# Fitting an antibody to a helical face of a DUF1476 protein

How can an antibody cover exposed hydrophobic side chains while satisfying the charges scattered among them? This site on a DUF1476 domain-containing protein from Rhizobium posed that problem: its helices mixed aromatic, acidic and basic residues beside a glycine-rich turn that offered mainly backbone.

Target: MADLGDRKKAMEDQYFQDAERSIKLKSRMDRLLAQWIAGLIGRDDVAGYGAEITDARFKGGGDAGVLSKAISDLQAAGQNVSEQDVSAKMSEFLVEAAGQP

Starting antibody Fv: VH: EVQLLESGGGVVQPGGSLRLSCAASGFTFGDYAMNWVRQAPGRGLEWVSAIIWALDLIYYADSVKGRFTISRDNSKNTLYLQMNSLRAEDTAVYYCAKVDLIRDDGRLYRTEVYWGQGTLVTVSS VL: DIVMTQSPLSLPVTPGEPASISCRSSQSLLRSDGRNLLDWYLQKPGQSPQLLIYLASNRASGVPDRFSGSGSGTDFTLKISRVEAEDVGVYYCMQSLRTPHTFGQGTRLEIK

Folding the sequences together gives this model.
């Protein structure tokens, strides 16, 4: 059996490995967040809304862009959800995304 | 058209500090990295720092770790390099560069690279 | 750190003739997806660097087809099929496989 510890560490030293892992994780978080918000704002097209959340990530400078869009959409639908509440949900979904297979 | 303009260079004494700015325009948000690269007078190019923009992943050359801090202001589309504890060997023209990234089947790689005009930092007694 | 070594360091060329620049890395730049994370840059006198070639062999936008890149792993070559006066400057190879990203020493191309 190969010594996976040394091989894993060598693979983790490449420049793009952390970024590739982060993209996968953030995409999972974005999908979870979209499901939660879609339910609150009555959006039937959950997959389409997920794409909008991901767009906000790239167009709005990462997590900050996602947070800004989430707050805007909740406010537009009359939801009384604070920035702190949305941030807490994002943290919760990040932990959940990290646990997915 | 991508445009990058560095500013904030000047003359400082050893141990001093400067903050460089890179004002960016001519592109929409997407997958890219921003880099600082420096060139000592009459010398070659040296990579200093990178940030993968949408992911907030930050990297430094060992020669500047703990002394330099890369950051950005998304509302101004501006990249910064805070340089502390400056040394004579930090004397260089500092360039910012925008590196386009492609996501393909779970892998990232870099493609087009756009450079600013550079700003001179001189660390001298 | 991955050391990038260029040869030659000075390259006088007669206009219209070919030129070839070698770049060798101390570690393989070939990634498991088959991509070599190797760029070539030109810095013309008094100017910022400009990208010529990315991923060892792809010409950047606007770069004339007289420039070509080849090689894999640890050995890479930039070729100019017919040197023109505007090609004068310093050529650098650069790897982005691992941090710190590192450049070669540069090859100064001059018209003789």
């Amino acid at each position: 059996m190969a010594d996976l510890g040394d091989r894993k560490k060598a693979m983790e030293d490449q420049y793009f490995q952390d970024a590739e892992r982060s993209i996968k994780l953030k995409s999972r978080m974005d999908r979870l967040l979209a499901q939660w918000i879609a339910g609150l704002i009555g959006r039937d097209d959950v997959a389409g809304y997920g794409a909008e959340i991901t767009d906000a990530r790239f167009k709005g400078g990462g997590d900050a862009g996602v947070l800004s869009k989430a707050i805007s959409d909740l406010q537009a639908a009359g939801q009384n959800v604070s920035e702190q509440d949305v941030s807490a949900k994002m943290s919760e979904f990040l932990v959940e995304a990290a646990g997915q297979p | 058209e991508v445009q990058l303009l560095e500013s904030g260079g000047g003359v400082v004494q050893p141990g001093g500090s400067l903050r460089l700015s890179c004002a960016a325009s001519g592109f929409t948000f997407g997958d890219y990295a921003m880099n600082w690269v420096r060139q000592a007078p009459g010398r070659g190019l040296e990579w200093v720092s990178a940030i993968i923009w949408a992911l907030d992943l930050i990297y430094y050359a060992d020669s500047v770790k703990g002394r330099f801090t890369i950051s950005r202001d998304n509302s101004k589309n501006t990249l910064y390099l805070q340089m502390n504890s400056l040394r004579a060997e930090d004397t260089a023209v500092y360039y910012c560069a925008k590196v386009d990234l492609i996501r393909d089947d779970g892998r990232l790689y870099r493609t087009e690279v756009y450079w600013g005009q550079g700003t001179l930092v001189t660390v001298s007694s | 750190d991955i050391v990038m070594t260029q040869s030659p360091l000075s390259l006088p060329v007669t206009p219209g003739e070919p030129a070839s620049i070698s770049c060798r890395s101390s570690q393989s730049l070939l990634r498991s997806d088959g991509r070599n994370l190797l760029d070539w840059y030109l810095q013309k006198p008094g100017q910022s660097p400009q990208l010529l070639i990315y991923l060892a062999s792809n010409r950047a936008s606007g770069v004339p087809d007289r420039f070509s890149g080849s090689g894999s792993g640890t050995d890479f070559t930039l070729k100019i099929s017919r040197v023109e006066a505007e090609d004068v400057g310093v050529y650098y190879c650069m790897q982005s496989l691992r941090t710190p990203h590192t450049f070669g020493q540069g090859t100064r191309l001059e018209i003789k």

All structures were predicted, and every change in binding was estimated from them by computer rather than measured. At each step, a script made substitutions in the template, the best design so far. Antibody residues are labelled VH or VL and numbered sequentially along each chain; unlabelled residues belong to the target.

Step 1. VH Trp53 to Gln was paired with VL Arg98 to Gly. The tryptophan had grazed Gly61, and the arginine Ala10, Asp13, Gln14 and Tyr15. The pair was predicted to be roughly neutral, so the template stayed. The glutamine packed against Gly61 and VH Asp56 gained a salt bridge to Lys26, but VH Arg72 lost its hydrogen bond to Gly61. Gains and losses may have cancelled.

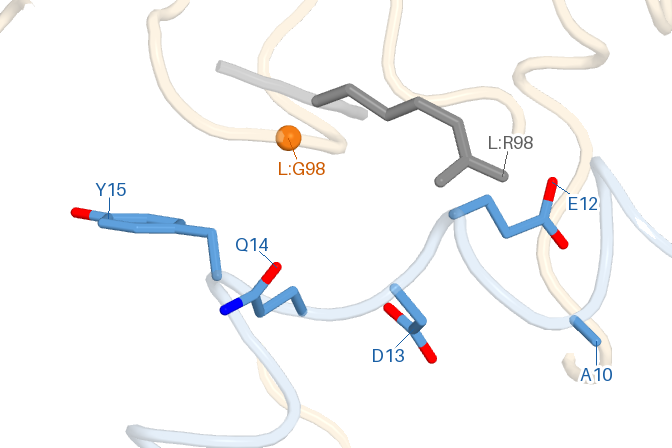
VL Arg98 to Gly, with the old side chain in gray, the new residue in orange, and target Ala10 and Glu12 through Tyr15 in blue. Each close-up shows one of several predicted models, with close polar atoms joined by dashes; a bond that most other predictions lack is treated as absent in the text.

Step 2. VH Arg103 to Leu and VL Arg31 to Tyr replaced one arginine resting on Ile23 and Phe58 and another paired with Glu20. Predicted affinity was lower, and both were dropped. The complex could not be modelled reliably, though losing a charge partner for Glu20 was a plausible cost.

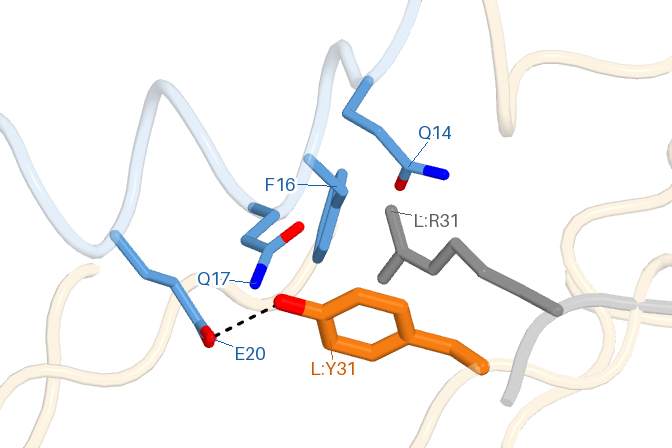
VL Arg31 to Tyr, near target Gln14, Phe16, Gln17 and Glu20.

Step 3. VH Phe29 to Tyr and VH Ala54 to His altered residues touching Lys59 and Phe58, respectively. The predicted effect was positive, and both entered the template. Both new rings met Phe58, and the tyrosine still reached Lys59. The VH Leu55 backbone bonded to Ser22, and VH Asp56 paired with Lys26. This closer fit probably outweighed the lost contacts of VH Arg72 with Gly61 and VH Arg103 with Phe58.

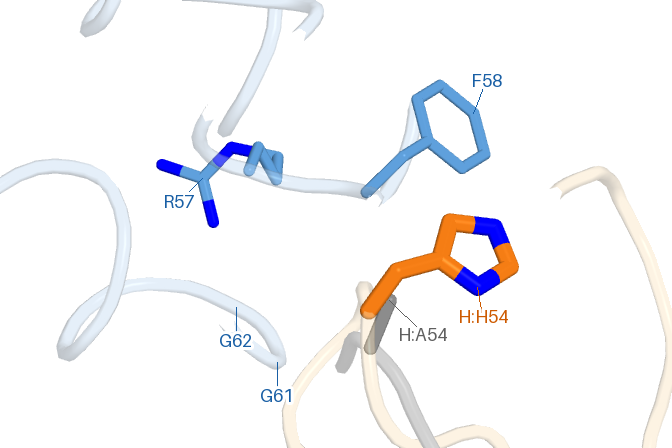
VH Ala54 to His, beside target Arg57, Phe58, Gly61 and Gly62.

Step 4. VH Asp31 to Ile changed a residue that only brushed Phe58. It was predicted to be deleterious and was not kept. The isoleucine packed against Ile23 and Phe58, but VH Trp53 lost its packing on Phe58, Lys59 and Gly61. The added hydrophobic contact may have come at the expense of the neighbouring loop's fit.

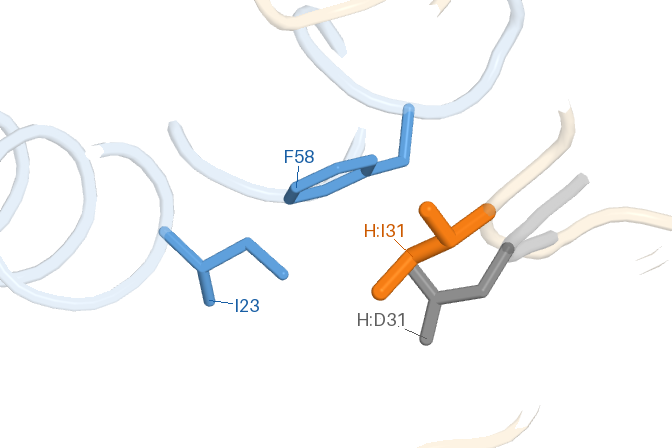
VH Asp31 to Ile, with target Ile23 and Phe58.

Step 5. VH Trp53 to Asn, VH Arg110 to Ile and VL Arg98 to Gly came together. The old residues had contacted, in order, Phe58 through Gly61, Phe16, and Met11 and Glu12. Predicted affinity was much lower, leaving the template unchanged. The glycine made a backbone bond to Glu12, but the asparagine and isoleucine scarcely reached the target, and the links to Ser22 and Lys26 disappeared. Thinner packing at both phenylalanines may have contributed.

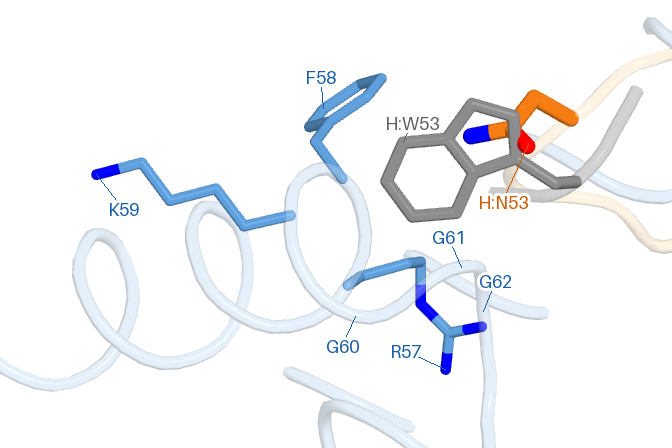
VH Trp53 to Asn, alongside target Arg57 through Gly62.

Step 6. VH Ile52 to Pro accompanied VH Leu55 to Tyr. The isoleucine had lightly touched Tyr15 and Ala19, while the leucine sat among Ala19, Ser22 and Ile23. The predicted effect was strongly negative, and neither was retained. No dependable binding geometry emerged. Proline might have distorted the loop, or tyrosine might have crowded the helix.

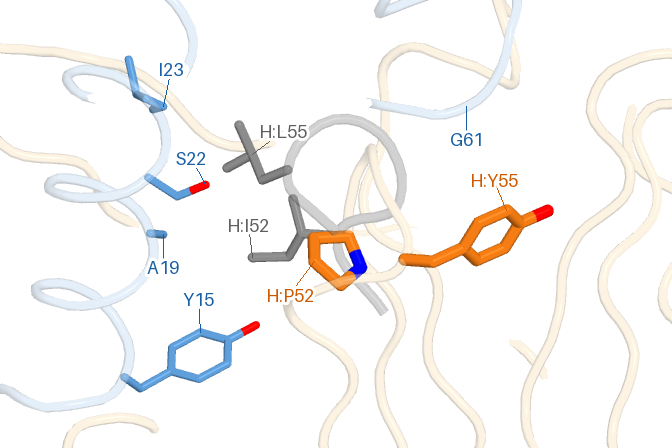
VH Leu55 to Tyr and VH Ile52 to Pro, overlaid on the earlier design's pose near target Tyr15, Ala19, Ser22 and Ile23.

Step 7. VH Leu108 to Tyr, VL Leu37 to Val and VL Leu97 to Tyr replaced three leucines. The first had touched Phe16, Glu20 and Ile23, the second Phe16, and the third Glu12 and Asp13. Predicted affinity was higher, and all three were carried forward. VH Tyr108 covered Ala19, Glu20 and Ile23, VL Val37 stayed on Phe16, and VL Tyr97 added backbone-to-backbone hydrogen bonds with Gln14 and Tyr15. VL Arg31 also regained its salt bridge to Glu20. Better seating along this helix was a likely reason, though no single substitution could be credited.

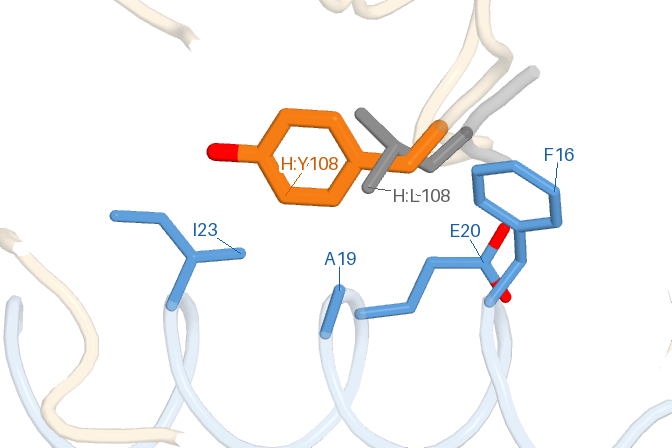
VH Leu108 to Tyr, by target Phe16, Ala19, Glu20 and Ile23.

Step 8. VH Asp56 to Tyr changed a residue that formed salt bridges with Lys26 and Arg57 and bonded to the backbone of Asp63, despite that neighbour's like charge. This was predicted to be highly deleterious and was discarded. The antibody could not be placed with confidence. A bulky, neutral ring presumably could not replace a compact carboxylate between two positive charges.

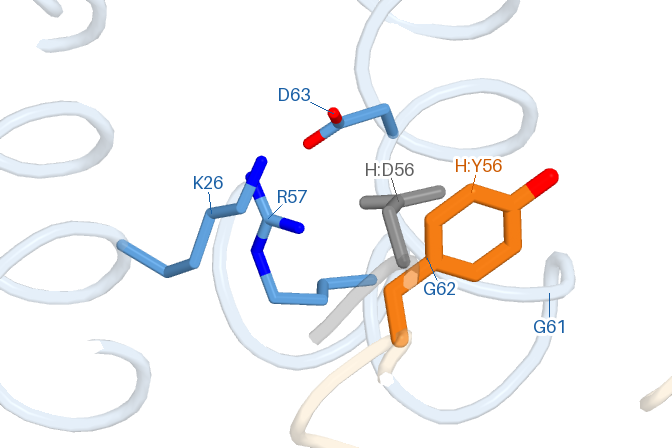
VH Asp56 to Tyr, near target Lys26, Arg57 and Asp63.

Step 9. VH His54 to Ile was combined with VL Ser96 to Val and VL His101 to Lys. VH His54 had engaged Arg57 and Phe58, VL Ser96 had skimmed Tyr15 and Phe16, and VL His101 had leaned on Tyr15. Predicted affinity was far lower, so the template held. The isoleucine still touched Phe58 and the lysine Tyr15, while the valine grazed Phe16. However, the antibody shifted, breaking the Ser22 hydrogen bond and both VH Asp56 salt bridges, which probably explained much of the decline.

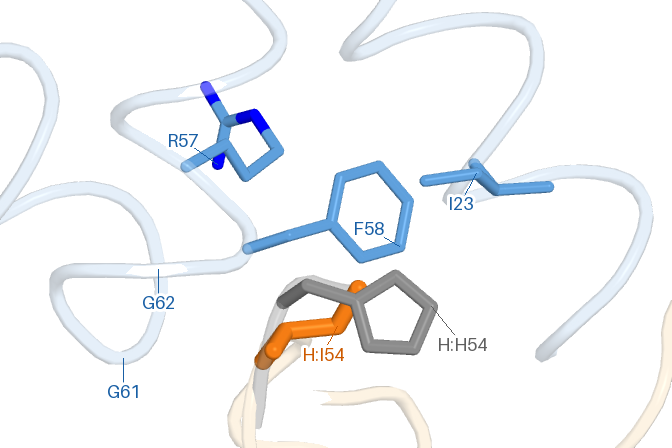
VH His54 to Ile, with target Ile23, Arg57 and Phe58.

Step 10. The substitutions were VH Ile52 to Phe, VH His54 to Pro and VH Tyr108 to Ala. The isoleucine had contacted Tyr15, the histidine Arg57 and Phe58, and the tyrosine Ala19, Glu20 and Ile23. With a sharply negative predicted effect, the set was rejected. There was no trustworthy structure to inspect, but proline restricts the backbone, and alanine would offer little packing surface.

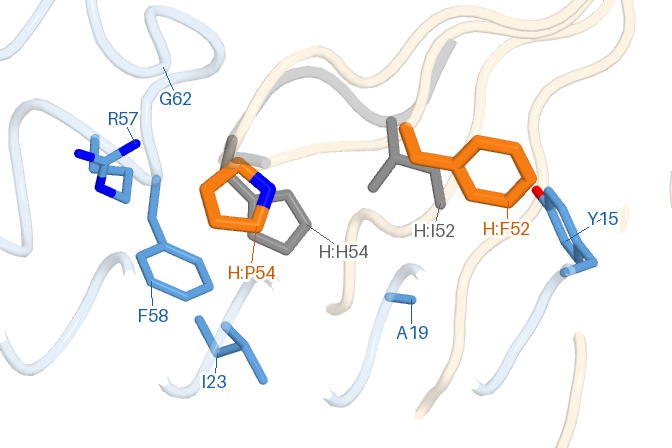
VH His54 to Pro and VH Ile52 to Phe, overlaid on the earlier design's pose near target Tyr15, Ala19, Arg57 and Phe58.

Step 11. VH Trp53 to Gln was tried alone, with the tryptophan now resting on Gly60. It was predicted to be beneficial and joined the template. The glutamine packed against Gly61 and hydrogen-bonded to its backbone, although VL Arg98 lost a bond to Met11. A long, flexible amide seemed to suit the exposed turn. In step 1, with a different template and a second substitution, that Gly61 bond had not formed.

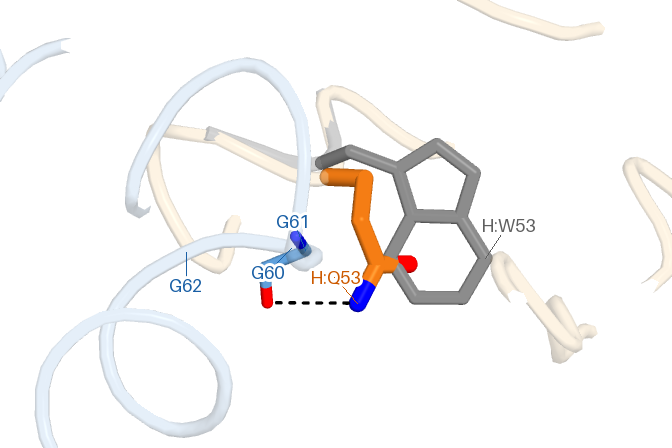
VH Trp53 to Gln, beside target Gly60, Gly61 and Gly62.

Step 12. VH His54 to Phe and VH Leu55 to Phe altered neighbours, one lying against Arg57 and Phe58, the other against Ala19, Ser22 and Ile23. Predicted affinity was much lower, and the pair was set aside. The modelled placement was too uncertain to reveal why. As in step 6, an aromatic ring at VH position 55 may have been too bulky.

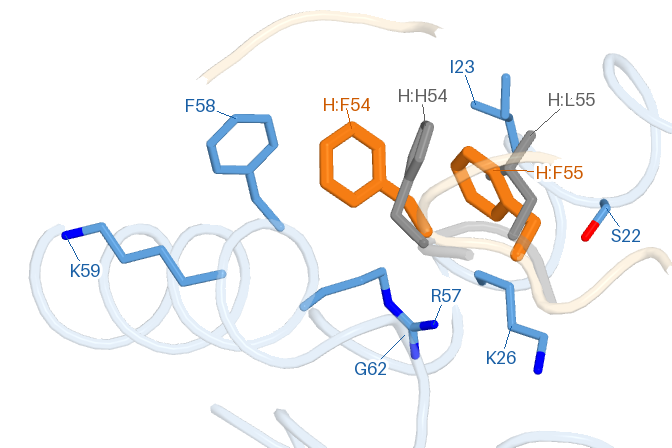
VH Leu55 to Phe and VH His54 to Phe, near target Ser22, Ile23, Arg57 and Phe58.

Step 13. VL Arg31 to Ser replaced the salt-bridge partner of Asp13 and Glu20. The predicted effect was strongly negative, so the arginine stayed. Serine hardly reached Asp13, and the backbone bonds from VL Tyr97 and VL Thr99 vanished too. The long, positive side chain apparently both paired with the acids and helped position the light chain.

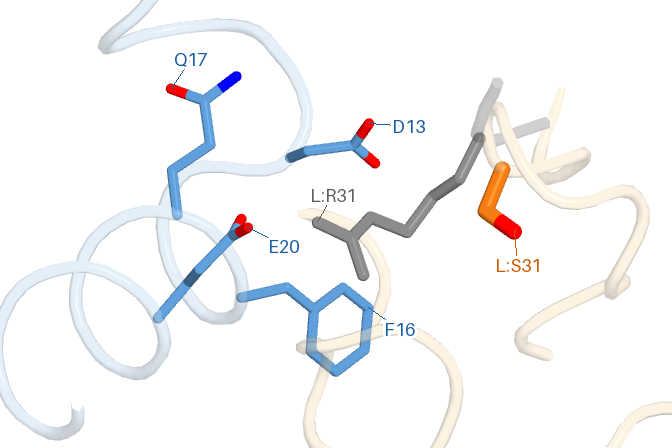
VL Arg31 to Ser, with target Asp13, Phe16, Gln17 and Glu20.

Step 14. VH Tyr59 to Lys changed a residue that packed against Tyr15 and hydrogen-bonded to Asp18. It was predicted to be severely deleterious and was not adopted. Lysine still touched Tyr15 and formed a salt bridge with Asp18, but VH Ile52 lost its packing on Tyr15, and VL Arg31 let go of Asp13. The new charge pair seemingly could not make up for the ring's support.

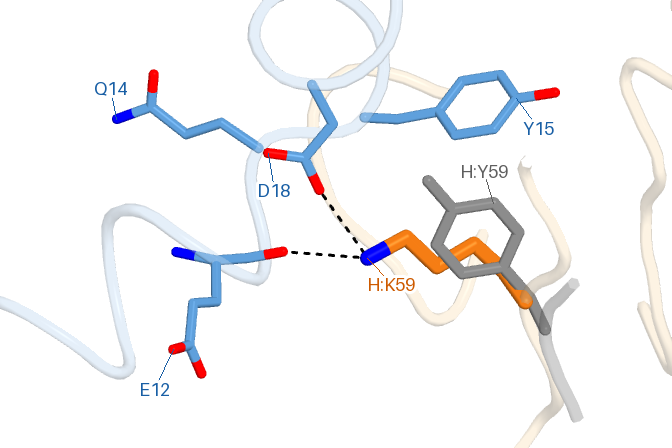
VH Tyr59 to Lys, by target Glu12, Gln14, Tyr15 and Asp18.

Step 15. VH Asp31 to Ile, VH Tyr108 to Ile and VL Arg31 to Gly were made together. The aspartate had grazed Phe58, the tyrosine had covered Ala19, Glu20 and Ile23, and the arginine had bridged Asp13 and Glu20. Predicted affinity was far lower, and the template remained. Both isoleucines found hydrophobic partners, but the glycine made no lasting contact, and backbone bonds to Glu20 and Arg57 were lost. Judging from step 13, removing the arginine probably contributed.

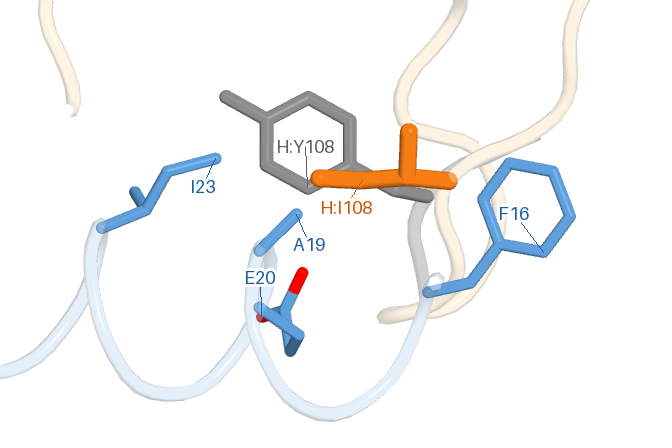
VH Tyr108 to Ile, near target Phe16, Ala19, Glu20 and Ile23.

The best design came from step 11, with much higher predicted affinity than the start and a confidently modelled interface. Its new residues were VH Tyr29, VH Gln53, VH His54, VH Tyr108, VL Val37 and VL Tyr97.

Final Fv: VH: EVQLLESGGGVVQPGGSLRLSCAASGFTYGDYAMNWVRQAPGRGLEWVSAIIQHLDLIYYADSVKGRFTISRDNSKNTLYLQMNSLRAEDTAVYYCAKVDLIRDDGRYYRTEVYWGQGTLVTVSS VL: DIVMTQSPLSLPVTPGEPASISCRSSQSLLRSDGRNVLDWYLQKPGQSPQLLIYLASNRASGVPDRFSGSGSGTDFTLKISRVEAEDVGVYYCMQSYRTPHTFGQGTRLEIK

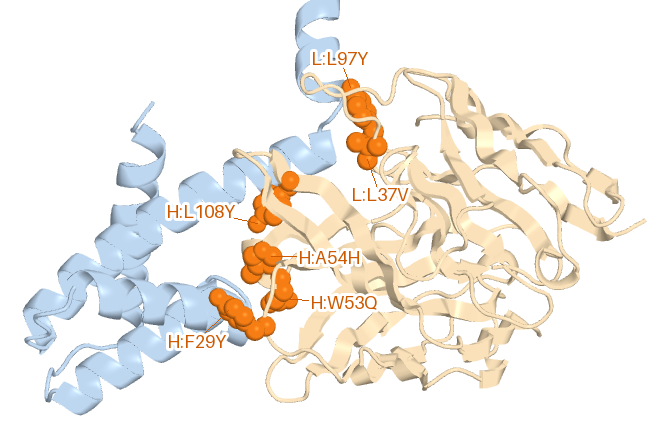
The final complex, with the target pale blue, the antibody pale orange and side chains that differ from the start as orange spheres.

For this target, the predictions favored a long positive side chain at VL 31 for Asp13 and Glu20, a compact acid at VH 56 for Lys26 and Arg57, and tyrosine at VH 59 for Tyr15 and Asp18. They also favored glutamine at VH 53, bonding to the glycine turn. Single substitutions supported each of these preferences. Combined substitutions pointed less directly to rings at VH 29 and VH 54 around Phe58, leucine at VH 55 against Ala19 and Ile23, and tyrosines at VH 108 and VL 97 along the stretch from Glu12 to Ile23. The predictions disfavored removing the charged anchors, introducing prolines or extra bulk around VH 52 to 56 beyond the histidine, and adding a hydrophobic contact or salt bridge that disturbed the surrounding fit.